# Mutating a minibinder against Vibrio hepatarius ToxS

The target was the regulatory protein ToxS from Vibrio hepatarius, or possibly one domain of it. The binder was an 80-residue minibinder.

Target sequence: MKYKFVFSIAVCSLVLSGFFWESKNHRVENIMIERDWEMKVVTIIPPKYQERAFGDVNQISINAELSFSADGTYQRLTRMQLQSHLSSEQSDLLITDSGIWKVKGGYLLMSPIDFQSGEPTNDASTRRQTEVIKQFYRMETQQSREIQFVNERTLLLSGIGLSSIVLTSRSS

Starting binder sequence: GEDGDEDDDDEEEERELQEIFAFLRLSPFVIAMRTIAEANGNDPKSLRLLRRAQAVLRHFEETPDEAEAAALVEAIRRAL

Structure prediction before any mutation:
């Protein structure tokens, strides 16, 4: 008698826990799908890193638009701008990537399947820097990141260690 | 090259590249904290966290230590 009652309570607790956990994931997924997300980052390159890897490039600007679809795919369009202290022209690069996304346990998983970029502006000295930054950007996309909602339009995606990005939404 | 000098150069280049990648990860964190502070109406707590993030970046630029920076970043994220 007691064992049947205790077993029933344990089973109900497991079922309710699974239902509530799935409900939270579904609500987070809906928020991701309903909005168009934007990331804007400007990085000033210190002179020591210019000498070692970036050459004349002293600033990198990233503007990305990211959307998540209910079918489990994402699409991202990134405009990356590399600015040189020796030239008034900036090197523009358009990156598009798409792949699979999933929310699990409060984490966003993104797995790029297609990653394409246009040709850099045709300066050989910036071509190498562009390829390094593209590889870094591609690597940073494939991570599991904890989702923290700052408010309805702003979220922080945190990986283990230093990896953090913020997404903002302009539209509902 | 010749002998161990080329092996030492390869290891040094790899360490330098990893330091640069750590910088490229840490710099956006400061932008993220500024965005969060603005979203919170620049309240004193958020501004203090932003200043801590800026200090982590400045310190990393002077004395690069990825493990130290990661611990400090995690502490800031937990305080959000």

The site on ToxS included strand residues such as Val41, Thr43, Leu156, Ser164 and Val166, helical residues such as Tyr49, Arg52, Phe136 and Glu140, and loop residues such as Pro46, Phe54 and Leu162. The binder's first helix lay across this surface, with its second and third helices alongside.

All structures and binding effects described here were computed, and none were measured. Each variant was made from the best design so far and compared with it, and every mutation was in the binder.

## 1. Positions 23 and 61

This variant had valine in place of Phe23 and serine in place of Glu61. In the first helix, Phe23 rested against target Thr43, Pro46 and Tyr49. In the second, Glu61 touched target Pro46 and made a backbone hydrogen bond to Lys48.

The modelled interface deteriorated, and the starting design was retained. Val23 no longer reached Thr43, Ser61 only grazed the target, and binder Glu19 lost its salt bridge to target Lys48. The shorter side chains probably left this region underfilled, though their effects were not separated.

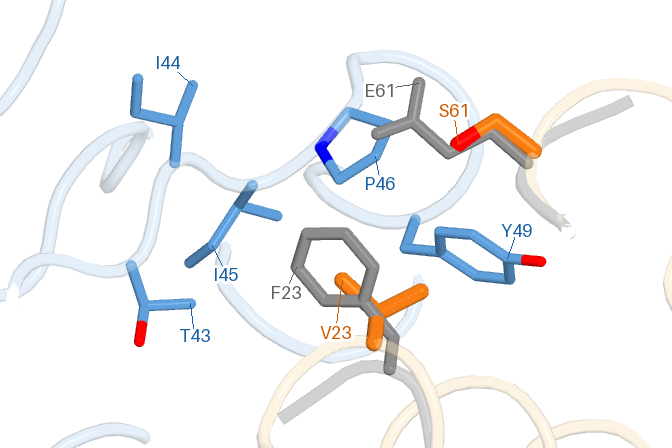
Valine in place of Phe23 and serine in place of Glu61 near target Thr43, Pro46 and Tyr49, with old side chains gray, new ones orange and target residues blue. Dashes in these pictures mark polar contacts in a single prediction; the text goes by what most predictions agree on, which may be fewer bonds.

## 2. Position 25

Glutamine was put in place of Arg25, a first-helix residue that contacted target Phe136 and Leu162 and formed a salt bridge with Glu140.

Predicted binding was essentially unchanged, so arginine stayed. Gln25 kept these partners, with a hydrogen bond replacing the salt bridge. A neutral donor apparently served as well as a positive charge.

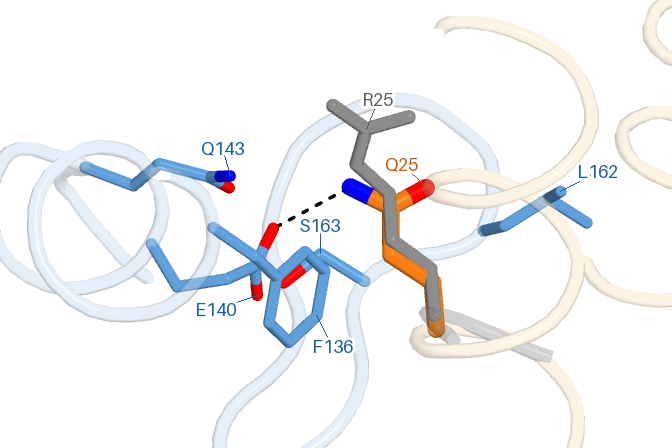
Glutamine in place of Arg25, with target Phe136, Glu140 and Leu162.

## 3. Positions 24 and 69

Lysine in place of Leu24 was combined with methionine in place of Ala69. Leu24 sat against target Phe54 and Phe136, while Ala69, in the third helix, only brushed target Leu162.

The calculation strongly disfavored the pair and gave no reliable binding geometry. Burying a charged lysine between aromatic rings is a plausible cause, but the methionine may have contributed.

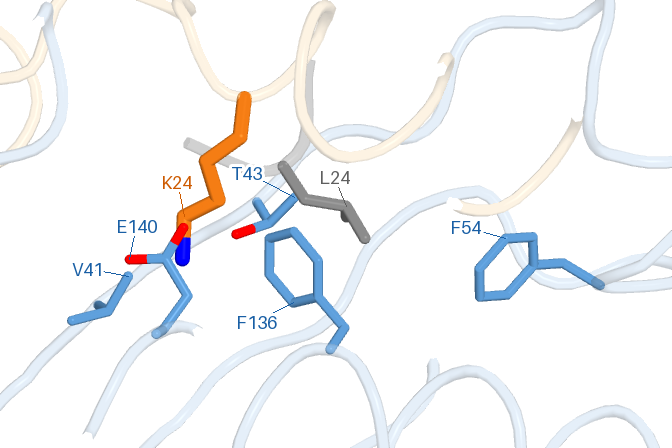
Lysine in place of Leu24, with target Phe54, Phe136 and Glu140.

## 4. Positions 22 and 70

The mutations were phenylalanine in place of Ala22, which lay at the fringe of target Leu162, and valine in place of Ala70, which met target Gly161 and Leu162 from the third helix.

This variant was predicted to bind more weakly and was dropped. Both new residues contacted Leu162, and binder Arg77 gained a hydrogen bond to its backbone, but Val70 lost Gly161. The added bulk may have fitted this target loop poorly.

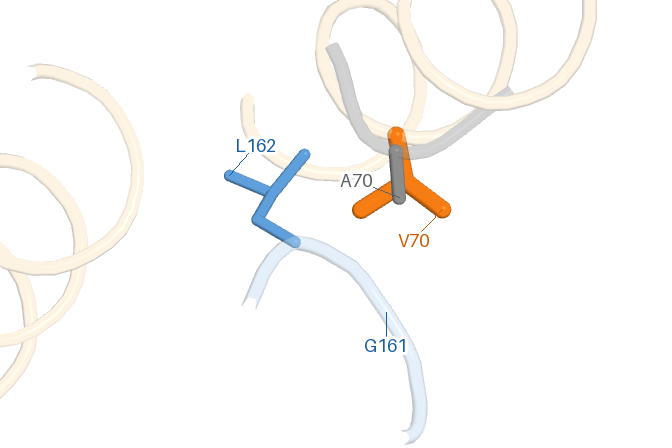
Valine in place of Ala70, with target Gly161 and Leu162.

## 5. Position 61

Isoleucine was tested in place of Glu61, the residue touching target Pro46 and bonded through the backbone to target Lys48.

The modelled interface improved, and this became the best design so far. Ile61 preserved both interactions, and binder Phe23 gained contact with target Ile45. A substantial nonpolar side chain may suit the proline's ring better than glutamate, while backbone bonding requires no charge.

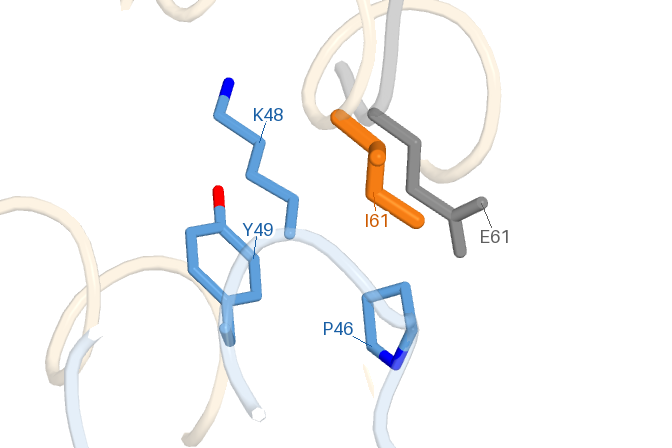
Isoleucine in place of Glu61, with target Pro46, Lys48 and Tyr49.

## 6. Positions 20, 23 and 25

This variant carried serine in place of Ile20, tryptophan in place of Phe23 and glutamine in place of Arg25. On the target, Ile20 touched Tyr49 and Phe54, Phe23 touched Thr43, Ile45, Pro46 and Tyr49, and Arg25 paired with Glu140 beside Phe136, Leu162 and Ser163.

The combination was superior by the score and was carried forward. Ser20 retained its partners, and Gln25 hydrogen-bonded to Glu140. Trp23 stayed against Pro46 and Tyr49 and bonded to the backbone of target Ile44, presumably through its indole NH. Binder Phe21 gained target Phe54 but lost Met139. The improvement could not be assigned to one mutation, and Gln25 alone had been neutral.

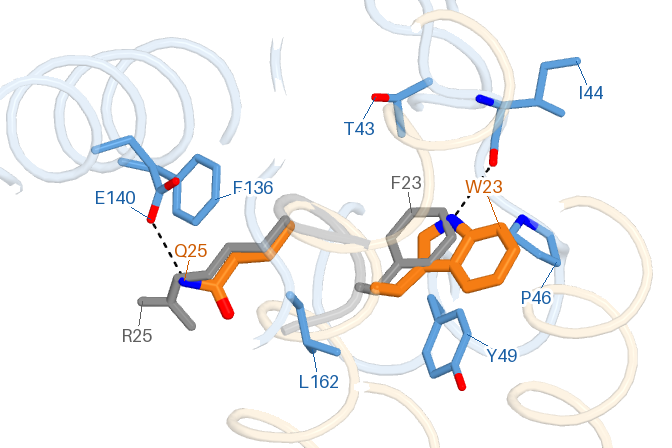
Tryptophan in place of Phe23 and glutamine in place of Arg25, with target Ile44, Pro46, Tyr49 and Glu140.

## 7. Positions 32 and 80

Valine was introduced in place of both Ala32 and Leu80. Ala32, in the first helix, contacted target Val166. The C-terminal Leu80 only skimmed target Gln148 and Leu156.

Predicted binding was improved, making this the best design so far. Val32 spanned target Ser164, Ile165 and Val166, and Val80 settled against Leu156, as did binder Arg77. Compact branched side chains seemed to fit these strands well, although neither mutation was tested alone.

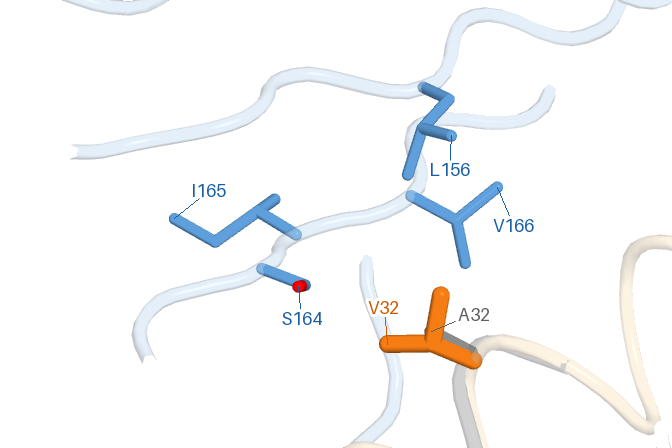
Valine in place of Ala32, with target Leu156, Ser164, Ile165 and Val166.

## 8. Position 24

The only mutation was valine in place of Leu24, which lay against target Phe54 and Phe136.

The variant was far inferior by the score, and its placement on ToxS was uncertain. Leucine was kept. Valine is shorter and less suited to a helix, so it may have failed to reach both rings. Together with the lysine variant, this suggested a need for both length and nonpolar character.

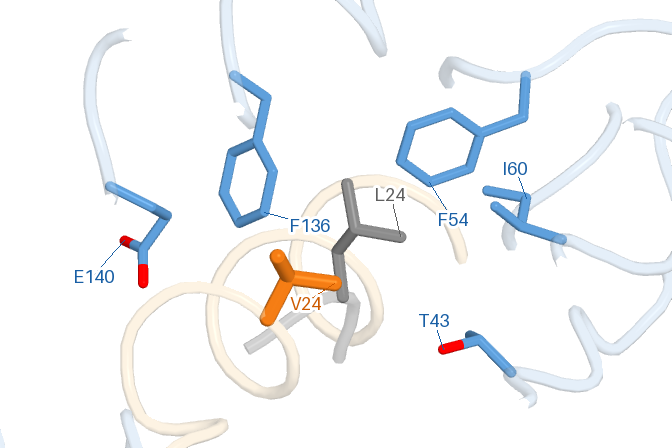
Valine in place of Leu24, overlaid on the earlier design's pose, with target Phe54 and Phe136.

## 9. Positions 23, 64 and 77

Here the binder had isoleucine in place of Trp23, glutamine in place of Pro64 and tyrosine in place of Arg77. Trp23 engaged target Ile44, Pro46 and Tyr49, and the loop residue Pro64 grazed target Lys48 and Tyr49. From the third helix, Arg77 hydrogen-bonded to target Ser158 and Ser164 and the backbones of Gly159, Gly161 and Ser163, with a further backbone bond to Gln148.

Predicted binding was greatly reduced, with no dependable arrangement of the complex. Tyrosine could hardly reproduce arginine's bonding network, but losing the ring at 23 or the proline's rigidity may also have mattered.

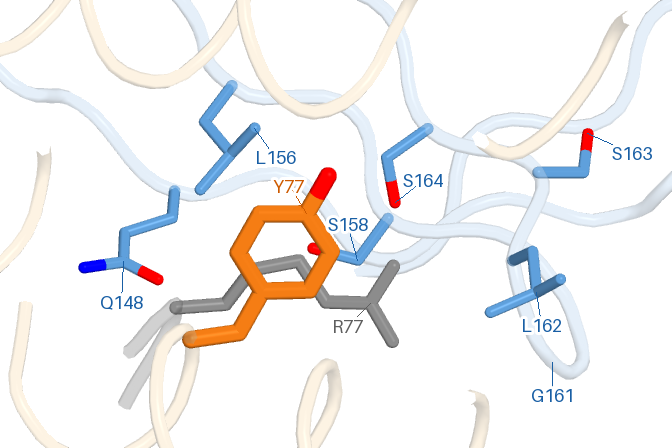
Tyrosine in place of Arg77, with target Gln148, Ser158, Gly161 and Ser164.

## 10. Positions 26 and 39

Methionine in place of Leu26 accompanied proline in place of Ala39. Leu26 leaned on target Leu162, while Ala39 touched target Thr154 and made a backbone hydrogen bond to Asn151.

The pair was heavily disfavored by the calculation, which could not place the binder with confidence. Proline lacks a backbone NH and may have distorted the first helix. Methionine's share of the effect was unknown.

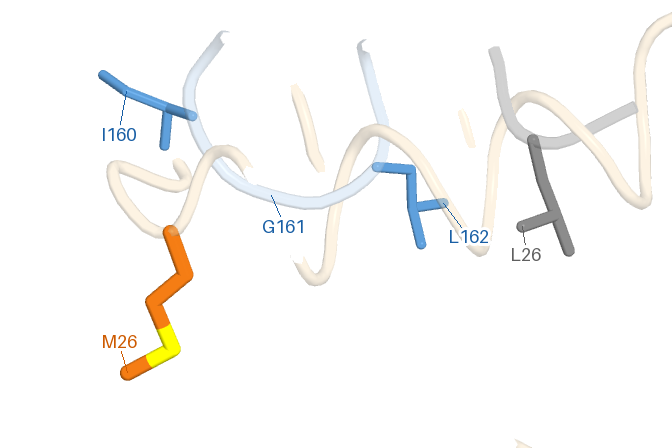
Methionine in place of Leu26, overlaid on the earlier design's pose, with target Ile160, Gly161 and Leu162.

## 11. Position 23

Phenylalanine was restored in place of Trp23, which bonded to the backbone of target Ile44 and rested on Pro46 and Tyr49.

The score was about level, and tryptophan remained. Phe23 lacked the hydrogen bond but regained target Thr43 and Ile45. Either aromatic ring therefore seemed adequate, suggesting that tryptophan alone did not explain the gain in variant 6.

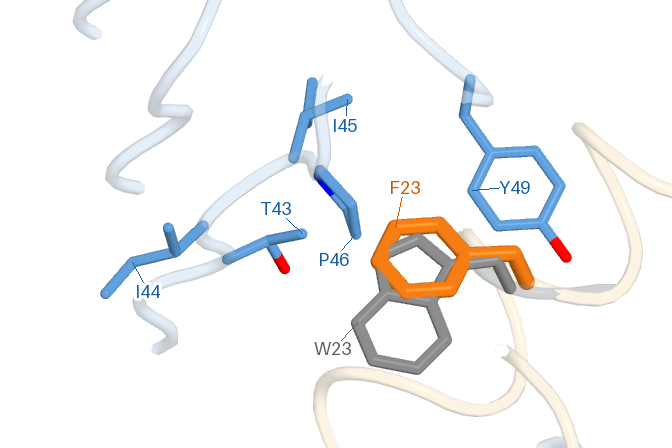
Phenylalanine in place of Trp23, with target Thr43, Ile44, Ile45, Pro46 and Tyr49.

## 12. Positions 19, 27 and 36

The first helix received aspartate in place of Glu19, alanine in place of Ser27 and tyrosine in place of Ile36. Glu19 touched target Tyr49 and formed a salt bridge with Arg52, Ser27 hydrogen-bonded to target Thr43, and Ile36 lay against target Val150 and Leu156.

The variant was predicted to bind much more weakly, and no trustworthy pose emerged. Shortening the acid, removing the hydroxyl and crowding the strands were all possible causes.

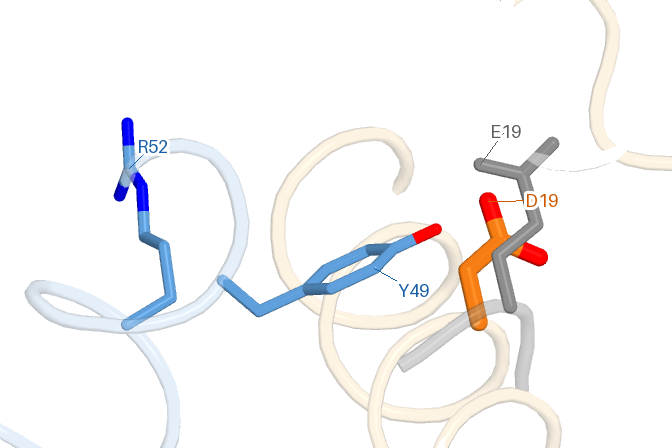
Aspartate in place of Glu19, with target Tyr49 and Arg52.

## 13. Position 28

Isoleucine was placed in the first helix in place of Pro28, which contacted target Val41.

Predicted binding hardly moved, and the mutation was not adopted. Ile28 reached target Phe136 as well as Val41. Binder Trp23 gained nonpolar contacts but lost its bond to target Ile44, and binder Phe21 lost target Phe54, so gains and losses may have cancelled.

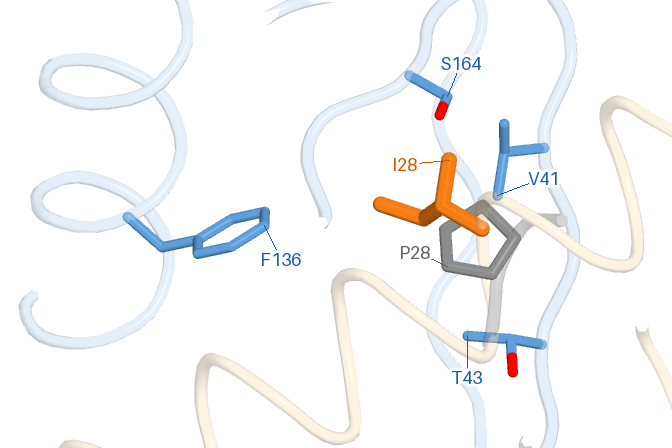
Isoleucine in place of Pro28, with target Val41, Thr43 and Phe136.

## 14. Position 16

This variant had aspartate in place of Glu16, which touched target Arg52 from the first helix.

The calculation favored neither design, so glutamate stayed. Asp16 formed a salt bridge with Arg52, but such pairs often add little at an interface edge, where water competes for both charges.

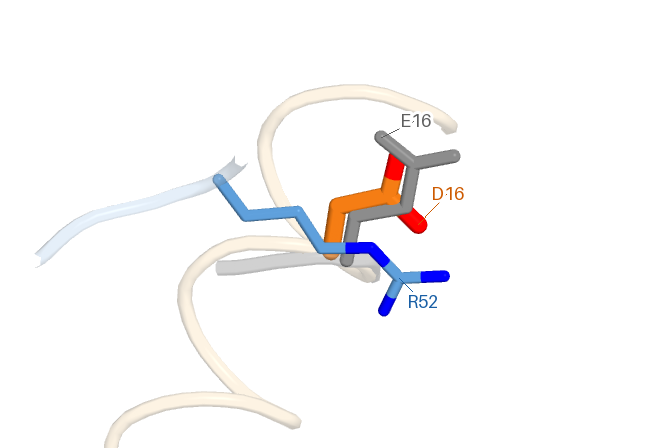
Aspartate in place of Glu16, with target Arg52.

## 15. Positions 31 and 70

Asparagine in place of Ile31 was paired with glutamate in place of Ala70. Ile31 made only glancing contact with target Lys40, Val41 and Val42, and Ala70 met target Gly161.

The modelled interface was comparable, and neither mutation was kept. Asn31 bonded to the backbone of Val42 and Glu70 reached target Leu162, while binder Arg77 lost its bond to target Gly159. The polar pair appeared to be tolerated without net benefit.

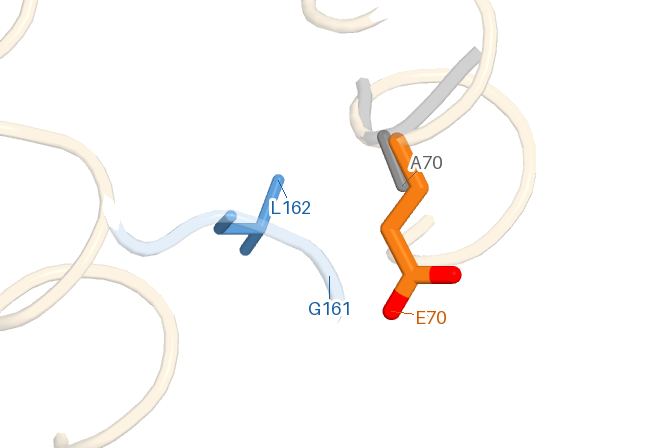
Glutamate in place of Ala70, with target Gly161 and Leu162.

## 16. Positions 23, 25 and 36

The mutations were phenylalanine in place of Trp23, glutamate in place of Gln25 and valine in place of Ile36. On the target, Trp23 engaged Ile44, Pro46 and Tyr49, Gln25 bonded to Glu140 beside Phe136 and Leu162, and Ile36 covered Val150 and Leu156.

The modelled interface deteriorated sharply, leaving the binder's position unresolved. Because Phe23 alone had been neutral, the other mutations were likelier causes. Glu25 would probably repel target Glu140, and Val36 would cover less of the strands.

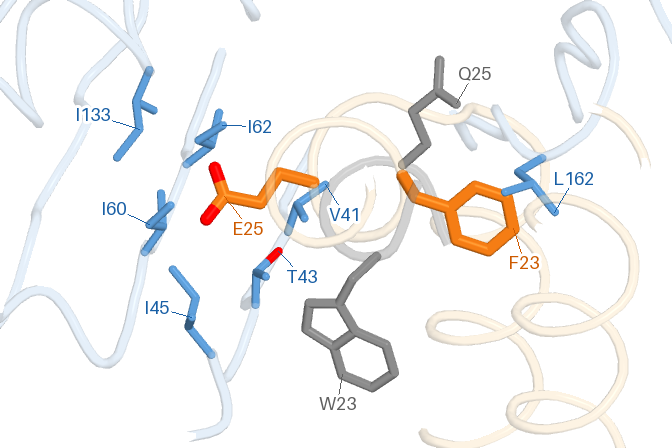
Glutamate in place of Gln25 and phenylalanine in place of Trp23, overlaid on the earlier design's pose, with target Val41, Thr43, Ile45 and Leu162.

## 17. Positions 16, 26 and 77

This variant combined aspartate in place of Glu16, tyrosine in place of Leu26 and glutamine in place of Arg77. Glu16 touched target Arg52, Leu26 touched target Leu162, and Arg77 held its hydrogen-bond network around target Ser158 and Ser164.

It was far inferior by the score and yielded no credible complex. Asp16 alone had made little difference, which pointed to tyrosine crowding Leu162, glutamine falling short of arginine's partners, or both.

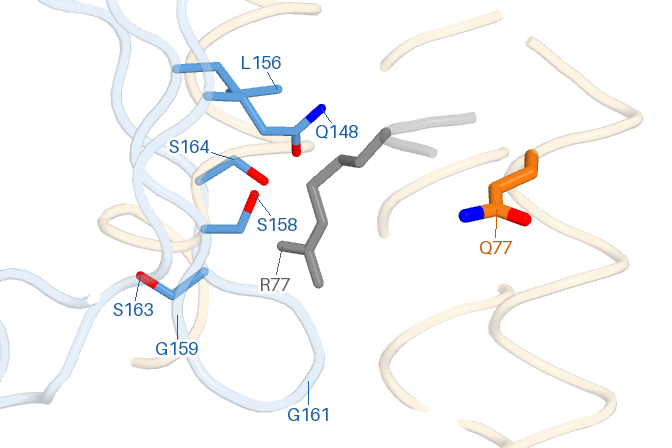
Glutamine in place of Arg77, overlaid on the earlier design's pose, with target Ser158, Gly159, Gly161 and Ser164.

## The best design

Variant 7 was the best overall, carrying Ser20, Trp23, Gln25, Val32, Ile61 and Val80. It was far superior to the starting design by the score, and its interface was predicted with confidence.

Final binder sequence: GEDGDEDDDDEEEERELQESFAWLQLSPFVIVMRTIAEANGNDPKSLRLLRRAQAVLRHFIETPDEAEAAALVEAIRRAV

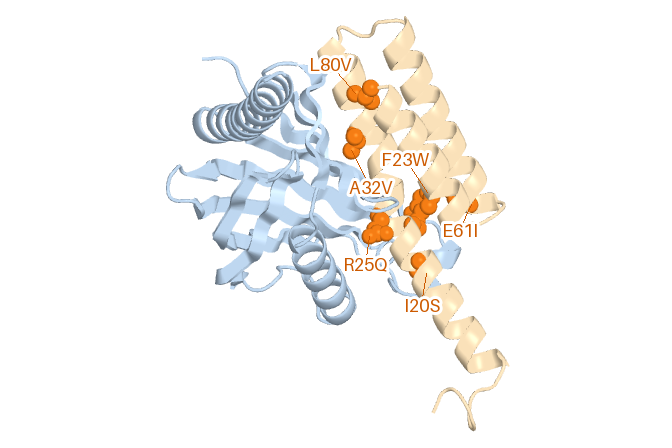
The final complex, with the target pale blue, the binder pale orange and side chains that differ from the start as orange spheres.

## What ToxS wants from a binder

The predictions favored a nonpolar core along the first helix. The clearest case was binder Leu24 against target Phe54 and Phe136, where even valine was strongly disfavored. Position 23 accepted phenylalanine or tryptophan against target Pro46 and Tyr49, and isoleucine was favored nearby at 61. Valines at 32 and 80 were favored together against the target strands bearing Val166 and Leu156.

Among polar contacts, the predictions favored a hydrogen-bond donor at binder position 25, either arginine or glutamine, facing target Glu140. They also supported keeping Arg77 for the serines and backbone around target Gly161, and retaining Glu19, Leu26, Ser27, Ile36 and Ala39, although these were only mutated in combinations. Added contacts from positions 16, 28 and 31 brought no predicted gain.

The features to avoid, on these predictions, were a shorter or charged residue at 24 and, more tentatively, small aliphatic residues at 23, an acid facing target Glu140, proline at 39 and new aromatic bulk beside target Leu162.